Q: What chemical problem does this site on the bacterial copper chaperone PCu(A)C pose for an antibody Fv?

A: Its strands and loops mix leucines with polar and charged side chains, so a binder must cover greasy patches without stranding charges away from water. The structures and binding changes discussed here are computed, not observed.

Q: The target sequence is: MLPLVGSLGVAALVGCGPGTSRIEVADAVVPVPATADSAAIYLRITNDGDADDRLLKVSTPRAELTTLHKTTVDPDGRATMAGVGSVKIPAGETVSLSPGGLHLMMLQPDRLAAGDTVDLTLTFEQAGTVTVPATVTDDIDDVVGRG

The starting design is: VH: EVQLQQSGPELVKPGASVKMSCKASGYTFTKHYMHWVKQKPGQGLEWIGYIDPEDGDTKYNEKFKGKATLTSDKSSSTAYMELSSLTSEDSAVYYCARGKVPRYWGQGTLVTVSA VL: DIVMTQSPATLSVTPGDRVSLSCRASQSVGLFLHWYRQKSHESPRLLIKYVAYLASGIPSRFSGSGSGSDFTLSINSVEPEDVGVYYCQNNKNNSYTFGSGTKLEIK

Co-folded model of the target and the binder:
């Protein structure tokens, strides 16, 4: 048997059809908003499958619109925020939606108080919909610790 | 199936007060702000204010401070607006509307101030 | 206070026409600009939220564009049911201001 030379593994890696994504969403939090105009959502998305996936949309009954954003820092040290259409979730990777990077924004949510739960529906290109609860928090360590 | 049912038309004299209601159904009343909007005949829409039914907190358009008072009753899922010291300028249709981007609207309450 | 100015005040059109309605804010309102239609003897109906996002159940012939202080509602093929008064509305920082309105009529 030519088992290890990877005649099996090489053929599987190059010519195989697409696998499947396997999406888990964890650690979803919403800091109590400082203003009435928006609230951030932070979470982690892990793809334990063998095919890439894409986060296309997030919705919640607590806001009319939720958008994807990326914060970038230019060479002068100024932070800017821009909308993005989707987020790639590569096979075998965890993508963190965190302060200072990719995150979600609820636009003008109705009342949010610490301890509330916000139900999120995340729509992925391959995995379909995943529904997870996010916890509203006023504990700054919960937010800052995400990186 | 969200519905906002407003109280019926009011004919009132100058100097009096009027209190109208907006009964909510089809959702959890305390989870959404309630707005009030004025529309004089043949004219545009003018925001009056909102109330948070959870704790009774309010915000008013400065133009309506002292004119309008917003309250609510959690147990009956009803928001109220009282207009005081009525003049002919207060003759209008008054709407309640739910949400930060008001999507669900009541049918309106016509107030006519006439001597 | 932010003043929302709409033009034209009245627009008379033929079914099938493409139309554009303008809304200008006296200060930037960012993305916090929404559009409503009010038919005679009816409550206002939300058409577009946050500049460009169609509300649920609104036909795709409606679209919105703009940013900051200058915004446009477009209807790519007007239908008879589209008659009414169109209002833009800002709600930045929980302060609510409606525009002056544009009346859309069929010739």
């Amino acid at each position: 048997m030519l088992p290890l030379v990877g005649s099996l593994g090489v053929a599987a890696l190059v010519g195989c059809g697409p696998g499947t994504s396997r999406i888990e969403v964890a650690d979803a939090v919403v800091p109590v908003p400082a203003t009435a105009d928006s609230a951030a959502i932070y979470l982690r998305i892990t793809n334990d499958g063998d095919a890439d996936d894409r986060l296309l949309k997030v919705s919640t009954p607590r806001a009319e619109l939720t958008t994807l954003h990326k914060t970038t820092v230019d060479p002068d040290g100024r932070a800017t925020m821009a909308g993005v259409g989707s987020v790639k979730i590569p096979a075998g990777e965890t993508v963190s939606l965190s302060p200072g990077g990719l995150h979600l924004m609820m636009l003008q949510p109705d009342r949010l108080a610490a301890g509330d739960t916000v139900d999120l529906t995340l729509t992925f290109e391959q995995a379909g919909t995943v529904t997870v609860p996010a916890t509203v928090t006023d504990d700054i360590d919960d937010v800052v610790g995400r990186g | 199936e969200v519905q906002l049912q407003q109280s019926g038309p009011e004919l009132v004299k100058p100097g009096a007060s009027v209190k109208m209601s907006c009964k909510a159904s089809g959702y959890t009343f305390t989870k959404h702000y309630m707005h009030w909007v004025k529309q004089k005949p043949g004219q545009g829409l003018e925001w009056i204010g909102y109330i948070d039914p959870e704790d009774g907190d309010t915000k008013y358009n400065e133009k309506f401070k002292g004119k309008a008072t917003l309250t609510s009753d959690k147990s009956s899922s009803t928001a109220y607006m009282e207009l005081s010291s009525l003049t002919s300028e207060d003759s209008a249709v008054y709407y309640c509307a739910r949400g930060k981007v008001p999507r669900y609207w009541g049918q309106g309450t016509l107030v006519t101030v006439s001597a | 206070d932010i003043v929302m100015t709409q033009s034209p005040a009245t627009l008379s059109v033929t079914p099938g026409d493409r139309v554009s309605l303008s809304c200008r804010a006296s200060q930037s309102v960012g993305l916090f600009l929404h559009w409503y239609r009010q038919k005679s003897h009816e409550s206002p109906r939300l058409l577009i939220k946050y500049v460009a996002y169609l509300a649920s159940g609104i036909p795709s012939r409606f679209s919105g564009s703009g940013s900051g202080s200058d915004f446009t509602l477009s209807i790519n093929s007007v239908e008879p049911e589209d008659v009414g008064v169109y209002y833009c509305q800002n709600n930045k920082n929980n302060s609510y201001t409606f525009g002056s309105g544009t009346k859309l009529e069929i010739k």

How are residues named?

A: H: and L: mark the binder's heavy and light chains, and unprefixed residues belong to the target. Numbering runs sequentially along each chain, not by an antibody scheme.

Q: What comes of L:phenylalanine 32 to methionine with L:asparagine 94 to phenylalanine?

A: Neither original residue has assignable contacts, since the starting design cannot be placed reliably. Predicted binding is greatly improved, and this variant becomes the working design. L:Met32 in CDR-L1 rests against Asp37 and Gln108, and L:Phe94 in CDR-L3 against Ala36 and Gln108. A flexible chain and a flat ring may together cradle these target loops, though the credit cannot be divided.

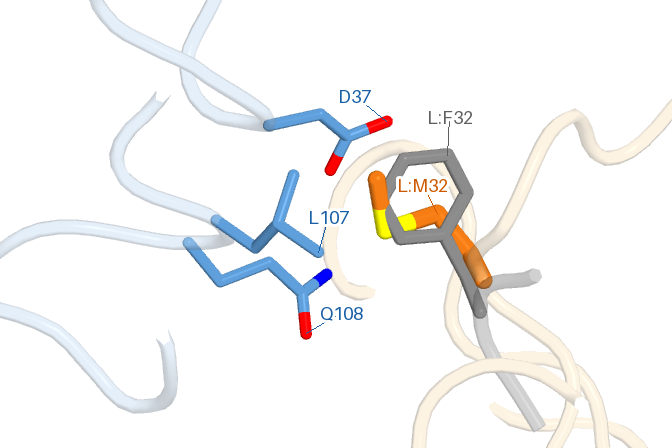
L:phenylalanine 32 to methionine near Asp37, Leu107 and Gln108, with the old side chain gray, the new one orange and target residues blue. The close-ups each come from a single predicted structure, whose polar contacts are dashed; the description keeps to bonds found in a majority of the models.

Q: And L:methionine 32 to asparagine with L:phenylalanine 94 to threonine?

A: These replace the residues flanking Gln108, which also touch Asp37 and Ala36 respectively. The variant scores far below the working design. It has no dependable pose, probably because smaller, polar side chains offer too little nonpolar surface.

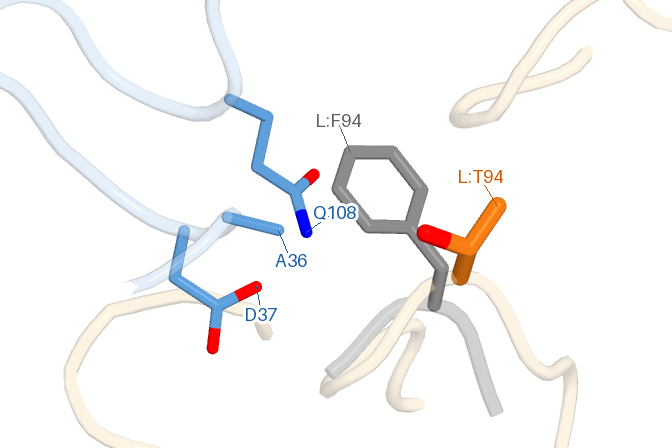
L:phenylalanine 94 to threonine, overlaid on the earlier pose, with Ala36, Asp37 and Gln108.

Q: What about L:tyrosine 53 to glutamine and L:asparagine 91 to histidine?

A: L:Tyr53 in CDR-L2 lies on Leu65 and Thr67, while L:Asn91 hydrogen-bonds to Gln108 through both backbone and side chain. The pair is predicted to impair binding severely. Placement becomes uncertain: glutamine may cover the strand poorly, or histidine may crowd Gln108.

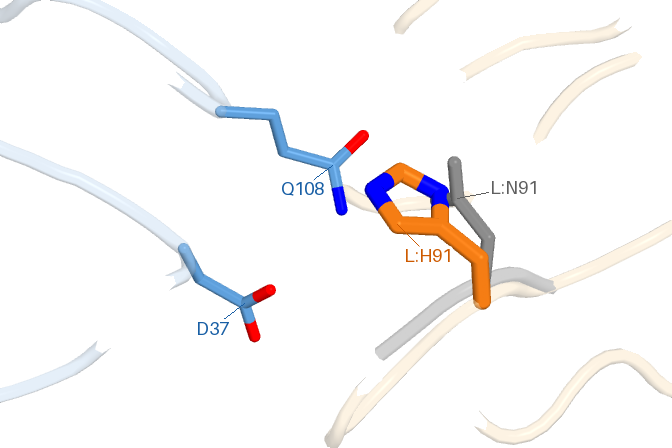
L:asparagine 91 to histidine, superimposed on the earlier pose, beside Asp37 and Gln108.

Q: How does H:aspartate 57 to glutamate fare with L:asparagine 91 to valine?

A: H:Asp57 in CDR-H2 has no lasting contact, and L:Asn91 holds those bonds to Gln108. This variant outperforms the working design in silico and takes its place. H:Glu57 forms a salt bridge with Arg111, plausibly thanks to its extra methylene. L:Val91 only grazes Asp37 and Gln108, but L:Tyr96 now hydrogen-bonds to Gln108, L:Met32 reaches Leu107 and H:Val101 meets Glu64. H:Lys100 loses a bond to the Gln108 backbone. The asparagine's bonds thus seem dispensable, at least in this combination.

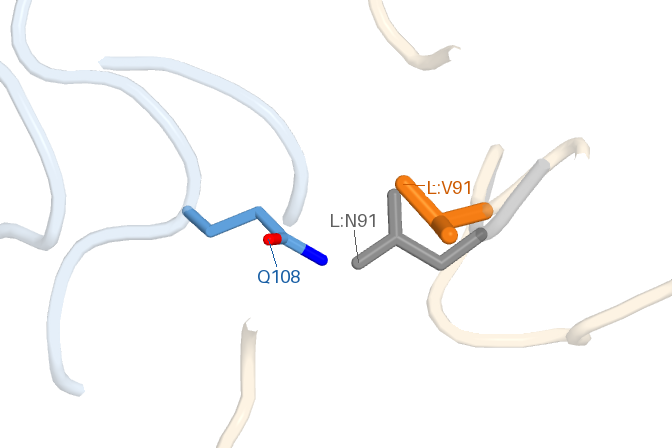
L:asparagine 91 to valine, shown with Gln108.

Q: Suppose H:lysine 100 to tyrosine is paired with L:phenylalanine 94 to serine?

A: H:Lys100 in CDR-H3 lies against Glu64, hydrogen-bonds to the Pro109 backbone and forms a salt bridge with Asp110. L:Phe94 covers Ala36 and Gln108. Predicted binding is sharply reduced, and no reliable pose emerges. Tyrosine cannot supply the positive charge, nor serine the broad ring, so either loss could be responsible.

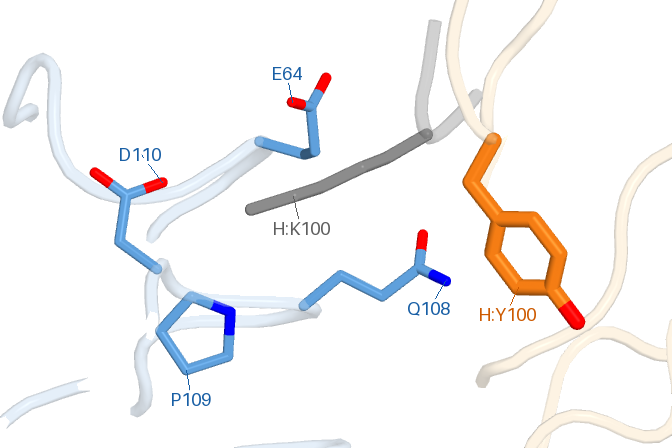
H:lysine 100 to tyrosine, placed on the earlier pose, with Glu64, Gln108, Pro109 and Asp110.

Q: What happens with H:histidine 32 to tyrosine and H:arginine 103 to leucine?

A: These residues, in CDR-H1 and CDR-H3, make no consistent contact with the target. The variant is predicted to bind much more weakly. The new residues make none either, but H:Lys100 loses its bond to the Pro109 backbone. An indirect shift of CDR-H3 is possible, though the contacts hardly explain so large a drop.

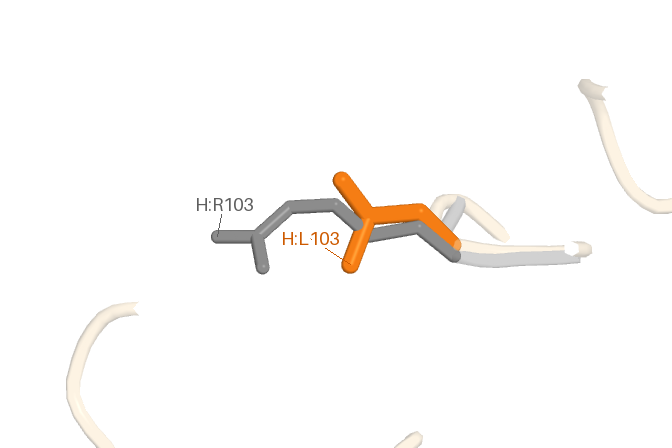
H:arginine 103 to leucine, with the old binder laid onto the new pose and no target residue close enough to draw.

Q: And H:lysine 100 to histidine together with L:tyrosine 50 to isoleucine?

A: The lysine engages Glu64, Pro109 and Asp110. L:Tyr50 in CDR-L2 spans Glu64, Leu65, Leu107 and Gln108, hydrogen-bonding to the last. The variant underperforms badly in silico and cannot be placed with confidence. Histidine is shorter than lysine and mostly neutral, while isoleucine lacks tyrosine's ring and hydroxyl, so two anchors are probably weakened at once.

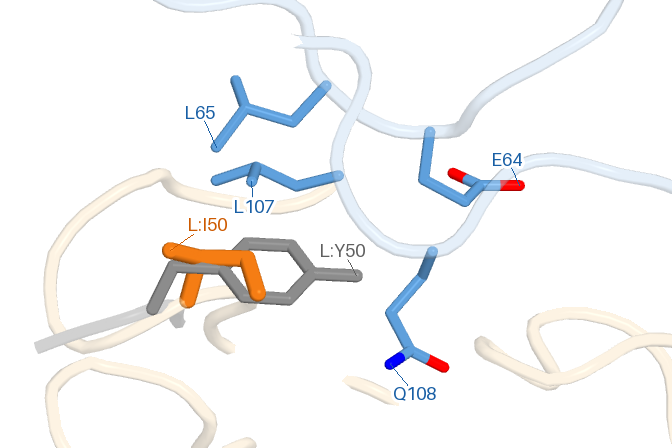
L:tyrosine 50 to isoleucine among Glu64, Leu65, Leu107 and Gln108.

Q: What does H:glutamate 54 to lysine do alongside H:arginine 103 to leucine?

A: Neither H:Glu54 in CDR-H2 nor H:Arg103 holds onto the target. Predicted binding is essentially unchanged, so the working design stays. Both new residues remain out of steady contact, and H:Lys100 adds a touch on Gln108. Leucine at H:103 appears tolerable, which casts suspicion on H:Tyr32 for the earlier drop.

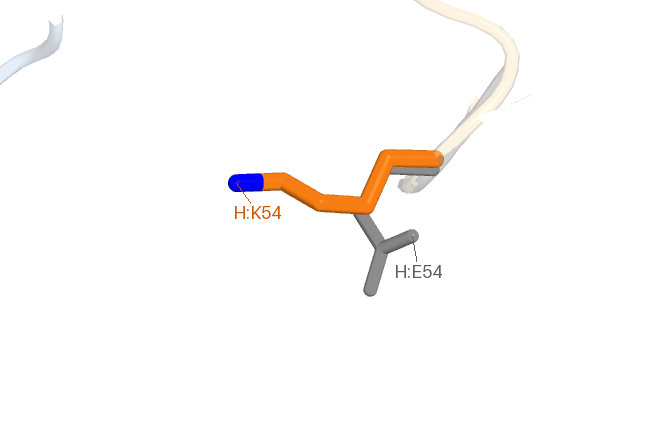
H:glutamate 54 to lysine, with no target residue near enough to show.

Q: How about H:lysine 100 to arginine with H:valine 101 to aspartate?

A: Both lean on Glu64, and the lysine also bonds to Pro109 and Asp110. These replacements are predicted to impair binding greatly, leaving no trustworthy pose. Aspartate could be repelled by Glu64, and arginine, although still positive, may be too bulky for the lysine's niche.

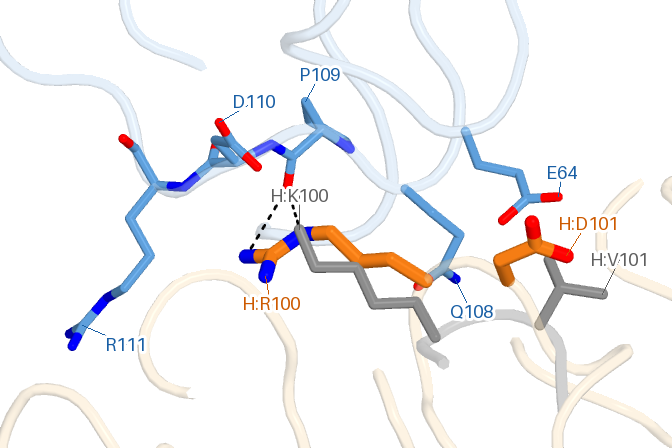
H:lysine 100 to arginine and H:valine 101 to aspartate, with Glu64, Gln108, Pro109, Asp110 and Arg111.

Q: What follows from H:glutamate 57 to aspartate and L:phenylalanine 94 to glutamine?

A: The glutamate pairs with Arg111, and the ring sits on Ala36 and Gln108. This variant scores below the working design. H:Asp57 loses the salt bridge, apparently lacking the reach, and L:Gln94 retains only Ala36. L:Met32 also slips off Leu107, and a new contact between H:Lys100 and Gln108 does not compensate.

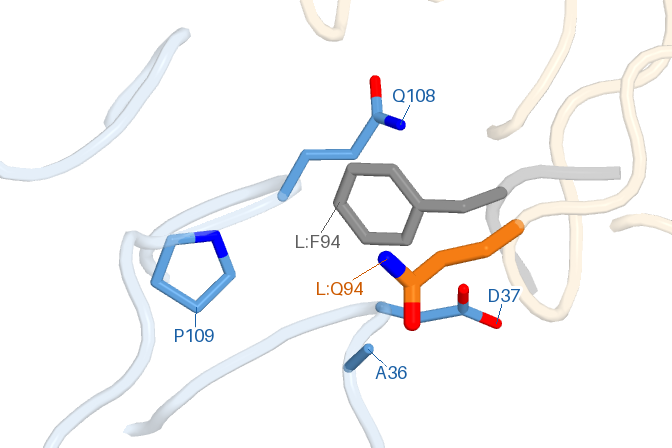
L:phenylalanine 94 to glutamine near Ala36, Asp37, Gln108 and Pro109.

Q: And H:valine 101 to lysine with L:methionine 32 to tryptophan?

A: The valine touches Glu64, while the methionine fits against Asp37 and Leu107. Predicted binding is heavily reduced, and the pose becomes unreliable. Lysine might be expected to suit Glu64, but it may not fit beside H:Lys100, or rigid tryptophan may overfill the methionine's space.

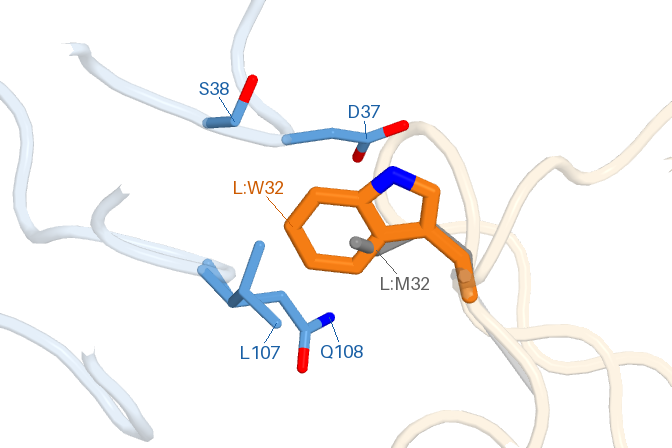
L:methionine 32 to tryptophan, overlaid on the earlier pose, with Asp37, Ser38, Leu107 and Gln108.

Q: What of H:proline 102 to leucine and L:methionine 32 to leucine?

A: H:Pro102 in CDR-H3 has no stable target contact, whereas L:Met32 touches Asp37 and Leu107. The variant is predicted to bind more weakly. H:Leu102 stays clear, L:Leu32 keeps only Asp37, and L:Tyr53 leaves Thr67, although H:Asp52 gains a salt bridge to Arg111 and H:Lys100 meets Gln108. Branched leucine may lack methionine's reach, or removing proline may loosen CDR-H3.

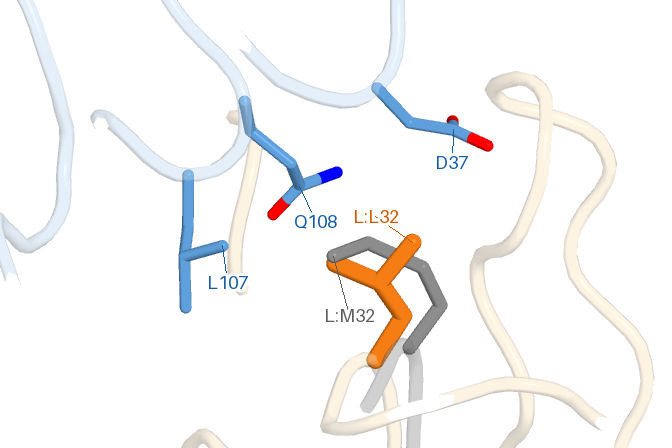
L:methionine 32 to leucine beside Asp37, Leu107 and Gln108.

Q: What happens when H:arginine 103 to leucine joins L:alanine 52 to glutamate, L:leucine 54 to arginine and L:alanine 55 to glutamate?

A: None of these residues, one in CDR-H3 and three in CDR-L2, steadily touches the target. The set is predicted to improve binding and becomes the working design. The new side chains make no lasting contact either. H:Lys100 gains Gln108, but it does so in unimproved variants too, so the contacts do not explain the result. Altered loop support or overall charge may contribute.

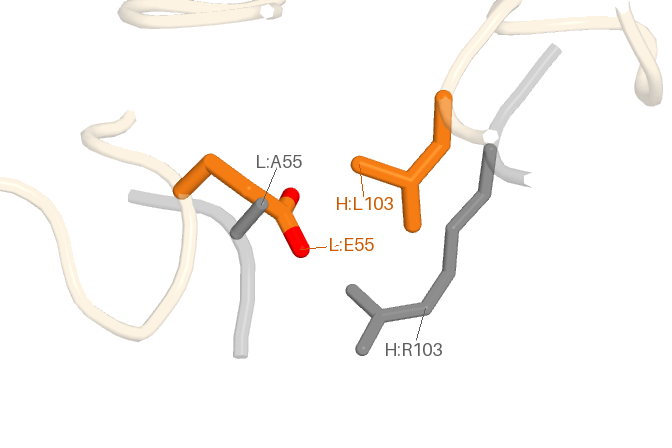
H:arginine 103 to leucine and L:alanine 55 to glutamate, with no target residue close enough to appear.

Q: How do L:leucine 31 to phenylalanine and L:phenylalanine 94 to arginine fare?

A: L:Leu31 in CDR-L1 just brushes His69, and L:Phe94 rests on Ala36 and Gln108. The variant scores far below the working design. L:Phe31 only skims His69 and Met81, while L:Arg94 keeps Ala36 but loses Gln108. A charged chain is probably a poor substitute for the ring, though L:Phe31 may share the blame.

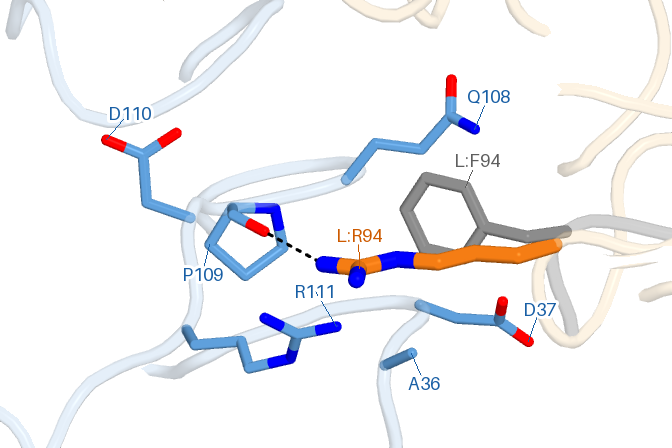
L:phenylalanine 94 to arginine, with Ala36, Asp37, Gln108, Pro109, Asp110 and Arg111.

Q: And H:glutamate 57 to aspartate with L:lysine 92 to tyrosine?

A: H:Glu57 bridges to Arg111, and L:Lys92 in CDR-L3 lightly touches Asp37. The pair underperforms by a wide margin in silico. No convincing pose remains. Shortening the acid likely breaks the bridge again, and tyrosine removes a positive charge near Asp37.

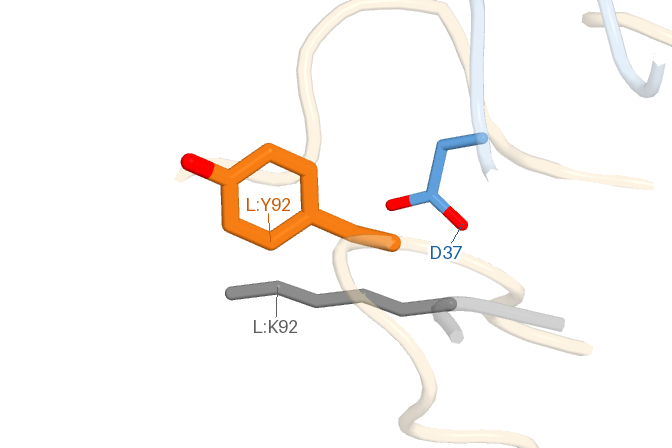
L:lysine 92 to tyrosine next to Asp37.

Q: Which design is best overall?

A: The working design carrying H:Glu57, H:Leu103, L:Met32, L:Glu52, L:Arg54, L:Glu55, L:Val91 and L:Phe94. It is predicted to bind far more tightly than the start, with moderate confidence in its interface. Its sequence is: VH: EVQLQQSGPELVKPGASVKMSCKASGYTFTKHYMHWVKQKPGQGLEWIGYIDPEDGETKYNEKFKGKATLTSDKSSSTAYMELSSLTSEDSAVYYCARGKVPLYWGQGTLVTVSA VL: DIVMTQSPATLSVTPGDRVSLSCRASQSVGLMLHWYRQKSHESPRLLIKYVEYRESGIPSRFSGSGSGSDFTLSINSVEPEDVGVYYCQNVKNFSYTFGSGTKLEIK

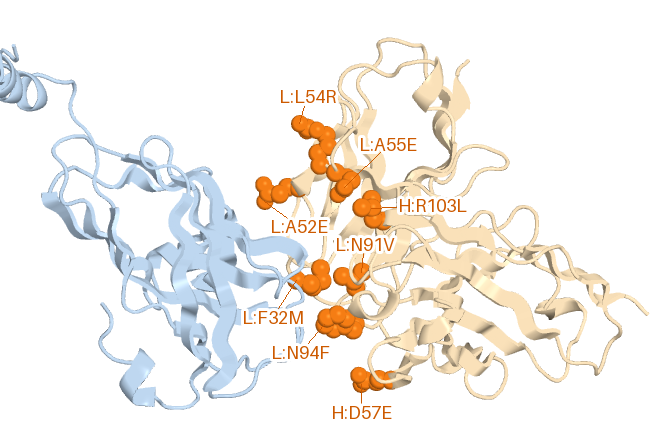
The whole final complex, with the target pale blue, the binder pale orange and side chains differing from the start as orange spheres.

Q: What does this target want from a binder?

A: The predictions favor surrounding Gln108 with flexible L:Met32, aromatic L:Phe94, and the hydrogen-bonding tyrosines L:Tyr50 and L:Tyr96, with compact L:Val91 nearby. L:Tyr50 and L:Tyr53 cover the strand around Leu65, and the L:Asn93 backbone bonds to Asp37. The heavy chain supplies charge partners: H:Lys100 for Asp110 and the Pro109 backbone, and H:Glu57, long enough to reach Arg111. Small, neutral H:Val101 sits against Glu64.

Since replacements always come in groups, the warnings are provisional. The predictions disfavor replacing H:Lys100, shortening H:Glu57, charging H:101, putting tyrosine at H:32, trading the rings at L:50, L:53 or L:94 for nonaromatic side chains, and giving L:32 a polar, branched or bulky ring-bearing residue.